# Recognizing a loop surface on NADH-quinone oxidoreductase subunit C

A surface made largely of loops poses a mixed chemical problem. Exposed backbone groups need hydrogen-bond partners if water is displaced, nonpolar side chains need a close fit, and nearby charges of both signs must be accommodated. Here a helical minibinder of 94 residues faces such a site on bacterial NADH-quinone oxidoreductase subunit C. All structures and binding outcomes below are computed predictions, not measurements.

Target sequence: MVQQPPSEGATQAADETPPPPPTDIDLVIERFPGSFVPSWRYADQMPTVRVMPEHIREAISWLRRECETRYDMLVDVGGSHWPDRDEPFEVTYILHSMSTNARIRVKCAVAAHGGELPVIPSIALIWSAANWPEREIYDMFGVEFTDHPDLRRILTPNDWEGHPLRKDFPLGEEPVEFYRSASSGV

Starting binder: MEELVRREMEKLRGKMSEEEFEELQQLVLSIARSIRAIFKTYSPEKAAEQVERVIREFINYIREQDPELGRRLAPDLKRMLRRMAEEIKRELAQ

Folding the sequences together gives this model.
Amino acid sequence: MVQQPPSEGATQAADETPPPPPTDIDLVIERFPGSFVPSWRYADQMPTVRVMPEHIREAISWLRRECETRYDMLVDVGGSHWPDRDEPFEVTYILHSMSTNARIRVKCAVAAHGGELPVIPSIALIWSAANWPEREIYDMFGVEFTDHPDLRRILTPNDWEGHPLRKDFPLGEEPVEFYRSASSGV
Amino acid sequence: MEELVRREMEKLRGKMSEEEFEELQQLVLSIARSIRAIFKTYSPEKAAEQVERVIREFINYIREQDPELGRRLAPDLKRMLRRMAEEIKRELAQ
């Protein structure tokens, strides 16, 4: 049957076109200098923002606890290596809001300098779910997480300078027979 | 900020499809706002360094996700973003 018109005819004033409210991405960019949207073409269409390493801990904390959307679930923490970038090591955080079903992808890129490991502030003290993924990323890619509550390396002795997934890991000079060659690019 | 981005993006309209233009304009708006945040936060010397870092990284992301667009537009994008950064810096100094 034909749908009736809305019953609010007494206040049906001309609709104004107010400016859209800022998105969560807009707020991250405003609050954490150097943040920007790195791409529009992710297949999952998830809103994505890149955040500077010096701001990552505060940005994740803000998204979890103060952002109106309240991203209260850490879905994933992943690492990747992009050798052609100026900052080739990247950590990606996927956050989810249980109340709104919204998701946000946060990316943080770092470089290694002078033989030192690339370094990013850990979020594990803010969010214990990050503890294990950060340890895995450290073991796989050599990204060091400062202030991580469990800084011990689980799979690699501290006296080794190499990481198994980097191409510069020395294979032919090890007398010990733990043979898993690193296959990740550097 | 939106008007500055719109004005600068119009200089590039003929160099891409309409869909590419709309998508890139949203990304450029995010970079312009990032540049403003940098100038509001850091000393002039640090801010200049961070603005160049952000511009360079943005261009790298564009080339990674759309290599033809990135190759076609990278010099124009760099010049545009640098002009925008100077205008943003001037506005904040007033």

The binder's second and third helices lie against the target loop from P33 to R41. Each mutant is compared with the template, the best design so far, which is initially the starting binder.

## L to P at position 27, R to K at 33, R to E at 53

The model estimates that these substitutions greatly diminish binding. In the template, L27 rests against target V37, S39 and W40, while R33 and R53 form salt bridges with target D26 and E87. The mutant cannot be placed reliably. Proline may distort the second helix, and glutamate may repel target E87, but the effects cannot be separated.

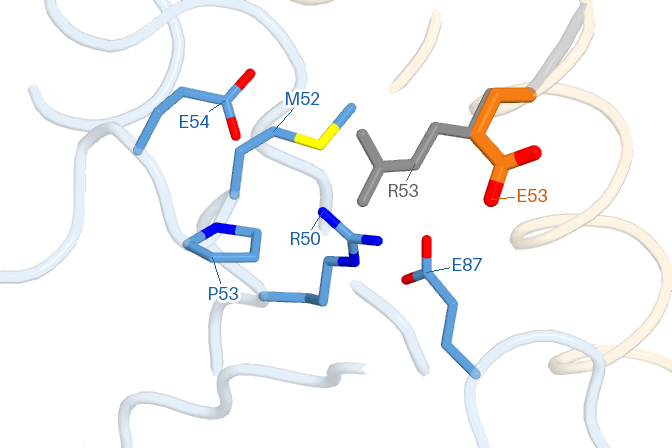
R to E at position 53, overlaid on the template's pose near target R50, M52 and E87, with the old side chain gray, the new one orange and target residues blue. Here and below, any dashes link polar atoms that lie close in one sampled model; the text counts only contacts that most of the models share.

## R to F at position 33, K to A at 89

Once these substitutions are introduced, the predicted interaction weakens sharply, and no dependable binding geometry emerges. Phenylalanine cannot replace the salt bridge from binder R33 to target D26. Binder K89, in the fourth helix, has no lasting target contact in the template, so position 33 is the likelier cause.

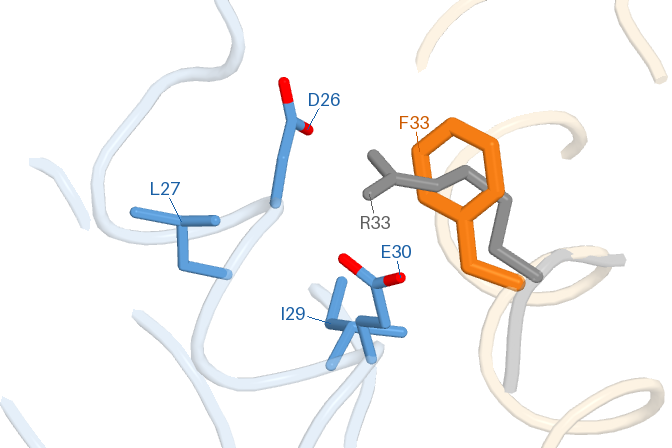
R to F at position 33, overlaid on the template's pose near target D26, I29 and E30.

## R to L at position 33

According to the prediction, this mutant binds far worse than the template. Its placement is again uncertain, but this time one substitution is responsible. Leucine suits a helix well, so the loss probably reflects the missing charge pair with target D26. The starting binder remains the template.

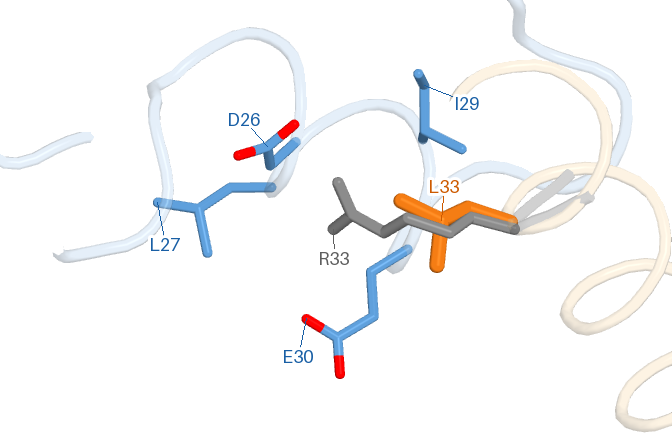
R to L at position 33, overlaid on the template's pose beside target D26, L27, I29 and E30.

## F to I at position 58, Y to S at 61

In the model, this pair appears to boost binding, and the mutant becomes the template. Both positions lie in the third helix. Binder F58 contacts target F36, whereas I58 also reaches P38. Binder Y61 lies against target F36, P38, R50 and R85 and hydrogen-bonds to R85 and E90; S61 trades all this for a hydrogen bond to the P38 backbone.

Elsewhere, binder Y42 gains a hydrogen bond to the target P33 backbone and binder Q50 meets target M52, while binder E23, S30 and I31 lose contacts. Smaller side chains may let the helices settle differently, although neither substitution can be credited alone.

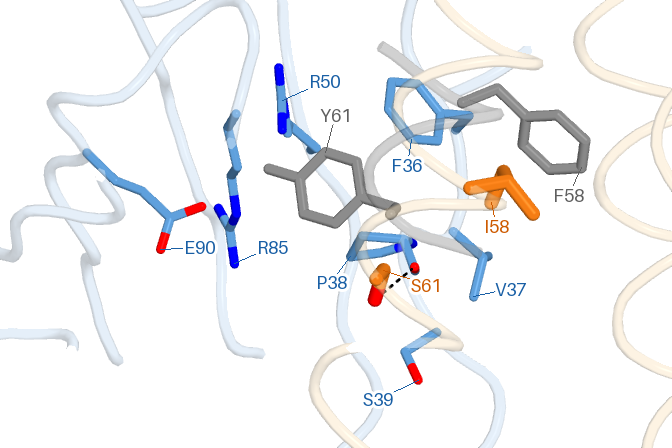
Y to S at position 61 and F to I at 58, with target F36, P38, R50 and R85.

## S to G at position 34, E to D at 57

The model estimates a large loss of binding for this pair. Binder S34 hydrogen-bonds to the target S35 backbone and contacts F36, whereas glycine merely grazes target I29. Binder D57 keeps the contact with target F36 and the salt bridge to R50, but the recently gained Y42 and Q50 interactions disappear from the binder. Glycine removes a hydroxyl and may loosen the helix, though the shorter acid may also contribute.

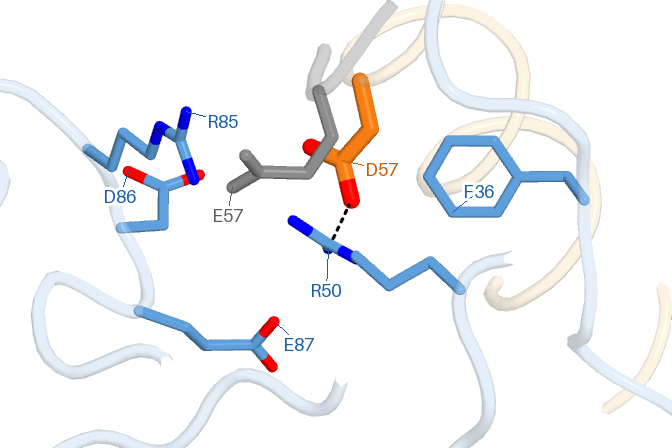
E to D at position 57, with target F36, R50, D86 and E87.

## E to M at position 19, E to Q at 23

With these substitutions in place, the predicted interaction persists essentially unaltered, and the template is kept. Binder position 19 has no stable target contact in either form. At position 23, a salt bridge to target R41 gives way to glancing contact with W40 and R41, suggesting that this charge pair is dispensable here.

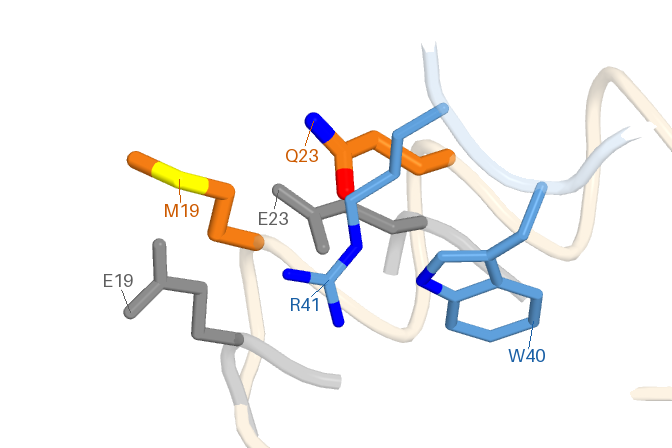
E to Q at position 23 and E to M at 19, with target W40 and R41.

## E to R at position 23, I to V at 38

According to the prediction, this mutant binds worse than the template. Binder R23 loses the salt bridge and brings a positive charge toward target R41. The shorter V38 only brushes target G34, against which I38 rests. Either change could explain the decline, which occurs despite a new contact between binder E64 and target R85.

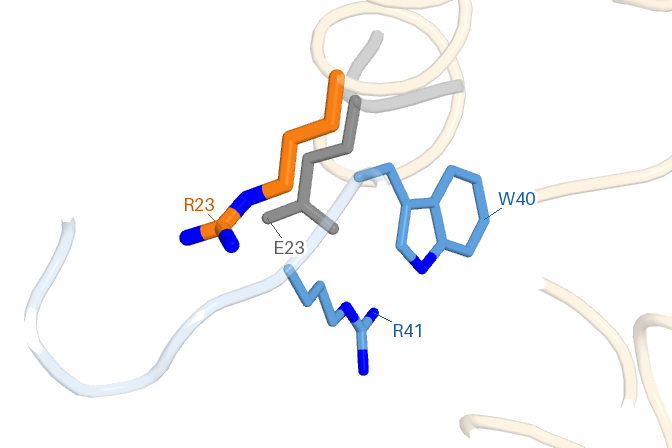
E to R at position 23, beside target W40 and R41.

## Q to R at position 26

In the calculation, this substitution appears to boost binding, and it is carried forward. Neither glutamine nor arginine at this second-helix position makes a persistent contact with the target, so the contacts do not explain the gain. Longer-range electrostatics or helix stability might be involved.

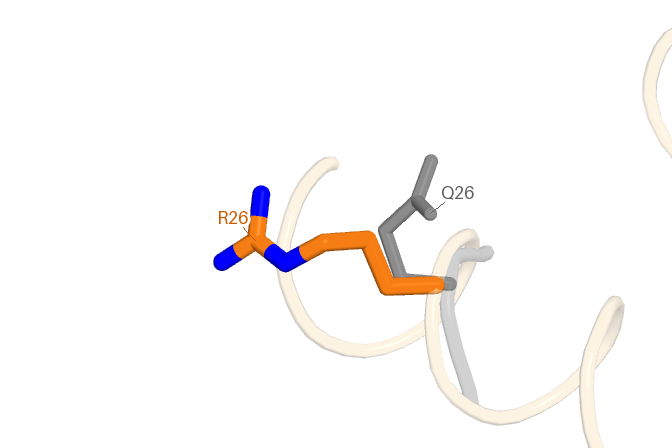
Q to R at position 26, with no target residue near enough to be drawn.

## E to D at position 23, I to N at 31, I to F at 58

The model estimates that these substitutions improve binding, and all three enter the template. Binder D23 preserves the salt bridge to target R41. Where I31 only skims target F36 and V37, N31 sits against V37 and hydrogen-bonds to its backbone. The restored F58 lightly touches target F36 through S39, replacing the firmer contacts of I58 with F36 and P38.

Binder S61 and E64 also gain contacts with target P38 and W82, respectively, while binder Q65 leaves target R41. An amide that satisfies exposed backbone is a plausible source of the gain, but no mutant isolates it.

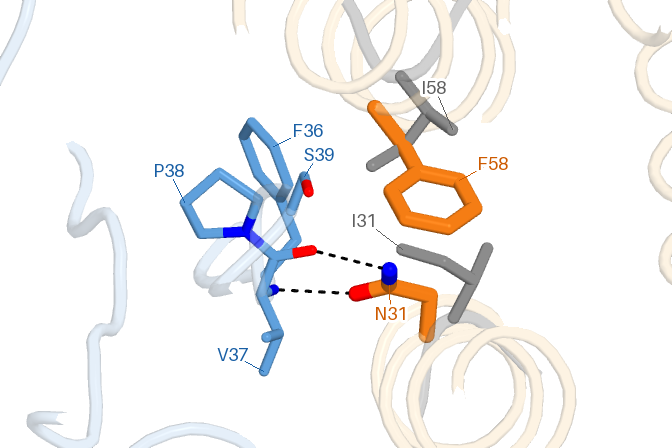
I to F at position 58 and I to N at 31, with target F36, V37, P38 and S39.

## N to F at position 31, L to F at 81

Once both phenylalanines are introduced, the modelled interaction weakens greatly. Binder F31 cannot supply asparagine's hydrogen bond to target V37 and makes no lasting contact in its place. Binder Y42 also loses its bond to target P33. Position 81, in the fourth helix, stays out of the interface, although added bulk there could disturb the binder's fold.

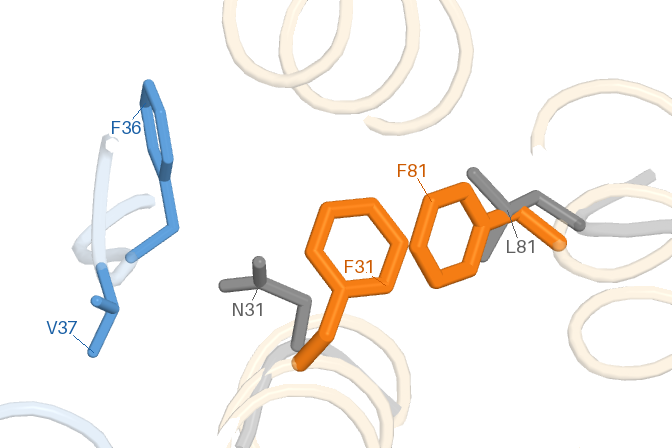
N to F at position 31 and L to F at 81, with target F36 and V37.

## E to D at position 57

This mutant is predicted to bind worse than the template. Binder E57 lies against target F36 and R50 and forms a salt bridge with the latter. D57 retains the F36 contact, but loses R50 and sits near the like charge of target E87. Because the binder's charge is unchanged, the reach of the side chain seems to matter in this template.

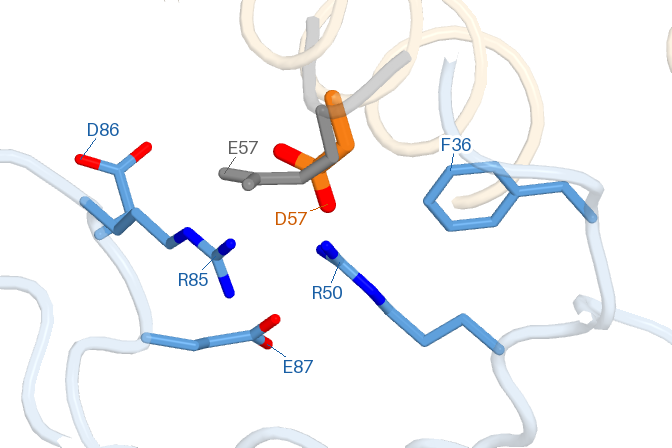
E to D at position 57, among target F36, R50, R85, D86 and E87.

## R to D at position 33, S to D at 34, I to K at 38

In the model, this combination appears to compromise binding severely, leaving no trustworthy arrangement of the complex. In the template, these binder positions engage target D26, the S35 backbone and G34, respectively. Aspartate at 33 would face another acid, and the other substitutions would bring charges against the loop, where shedding water may be costly. Their individual shares are unknown.

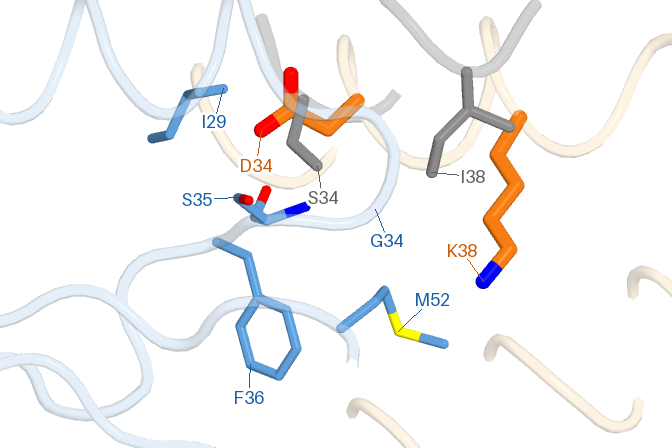
S to D at position 34 and I to K at 38, with target G34, S35 and F36.

## R to V at position 53, S to L at 61, L to Y at 69

The model estimates that these substitutions greatly reduce binding. Binder V53 gives up arginine's hydrogen bond to the target G34 backbone and its salt bridge to E87. Binder L61 contacts target F36, P38 and R85, but lacks serine's bond to the S39 backbone. Binder Y69 newly reaches target W40, while binder N31, S34 and Y42 lose interactions. The added nonpolar contact apparently fails to compensate for a disturbed fit along the loop.

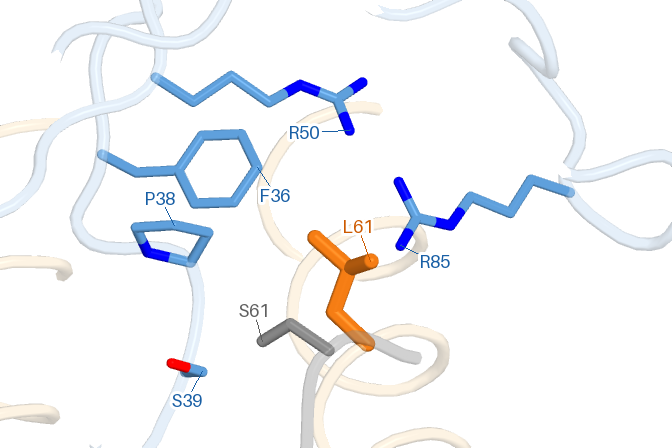
S to L at position 61, with target F36, P38, S39 and R85.

## R to K at position 56, E to H at 57

Once this pair is introduced, the computed interaction becomes much weaker. Binder K56 preserves the salt bridge to target D86. Binder H57 still contacts target F36 and R50, but offers hydrogen bonds to R50 and E87 in place of the R50 salt bridge, and binder Y42 loses its backbone bond. The missing negative charge at 57 is the likelier cause, though it is not tested alone.

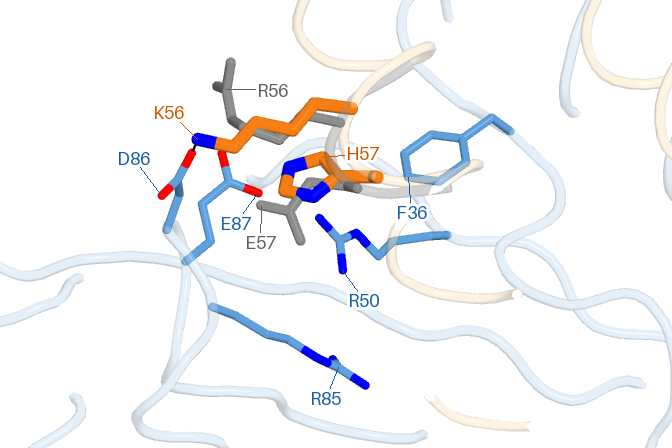
E to H at position 57 and R to K at 56, with target F36, R50, D86 and E87.

## Y to V at position 42, F to I at 58

According to the prediction, this mutant binds less well than the template. Binder Y42, in the loop between the interface helices, rests on target P33 and hydrogen-bonds to its backbone; valine scarcely reaches it. Binder I58 retains only a faint contact with target V37. Since isoleucine at 58 is part of an earlier improvement, suspicion falls mainly on the lost tyrosine.

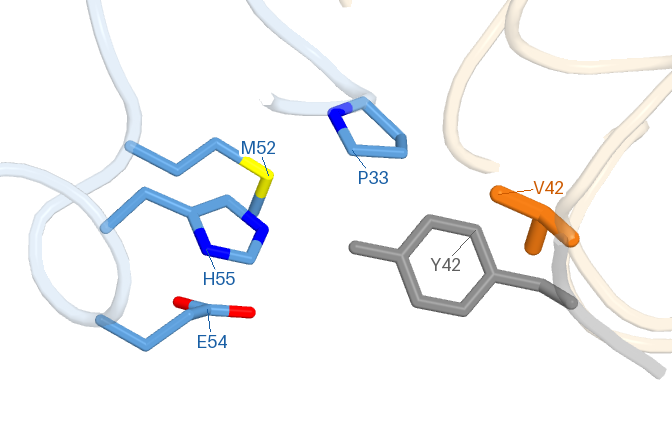
Y to V at position 42, with target P33, M52, E54 and H55.

## A to I at position 37, R to H at 53, Q to R at 65

In the calculation, this combination appears roughly neutral, and the template stands. Binder I37 meets target E30 and P33, where alanine only grazes I29 and P33. Binder H53 exchanges the salt bridge to target E87 for a hydrogen bond and gives up the bond to G34. Binder position 65 shifts from target S39 to R41, placing like charges together, and Y42 loses its bond to target P33. Gains and losses may cancel.

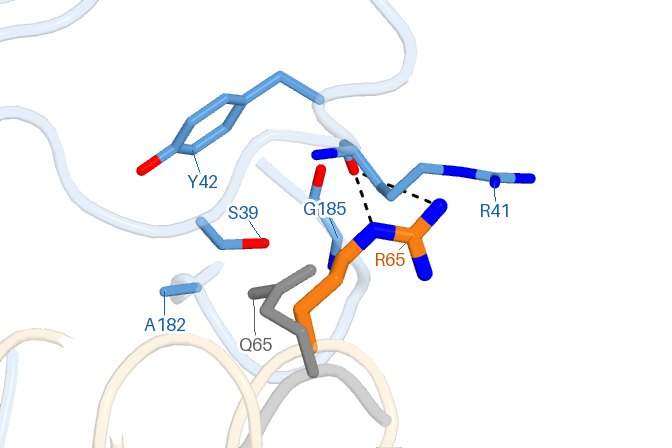
Q to R at position 65, with target S39, R41 and Y42.

## The resulting design and its recognition pattern

The best design carries E to D at position 23, Q to R at 26, I to N at 31 and Y to S at 61, with position 58 back at phenylalanine. It is predicted to bind far better than the starting binder, and its interface is modelled with confidence.

Final binder: MEELVRREMEKLRGKMSEEEFEDLQRLVLSNARSIRAIFKTYSPEKAAEQVERVIREFINSIREQDPELGRRLAPDLKRMLRRMAEEIKRELAQ

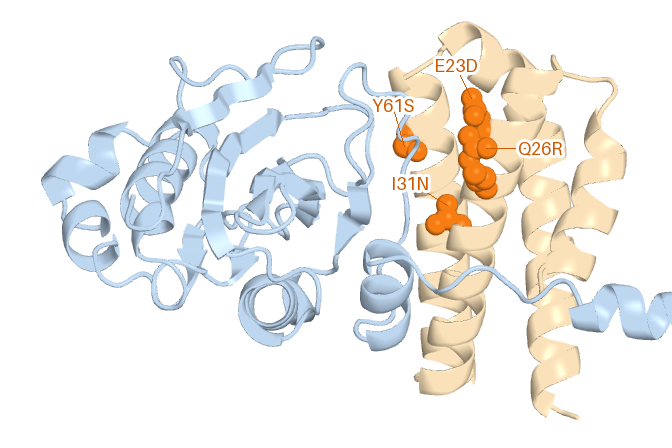
The whole final complex, with the target pale blue, the binder pale orange and side chains that differ from the start as orange spheres.

The predictions favor a binder that meets the target loop's backbone with compact, neutral polar side chains: asparagine at 31 for target V37, and serines at 34 and 61 for target S35 and S39. Tyrosine at 42 covers target P33, although its hydrogen bond can be lost without a net penalty. Binder L27, I38 and V54 supply nonpolar contact alongside. These preferences are inferred from contacts and combined substitutions.

Single substitutions give firmer support to arginine at 33, opposite target D26, and glutamate at 57, opposite target R50. Arginine at binder position 26 is also favored, for reasons the contacts leave open. Binder R53, R56 and E64 pair with target E87, D86 and R85, while position 23 accepts either acid or glutamine.

The predictions disfavor removing the positive charge at 33 or shortening the acid at 57. More tentatively, they disfavor histidine at 57, arginine at 23, bulky nonpolar residues at 31 and 61, new charges at 34 and 38, and proline or glycine in the second helix.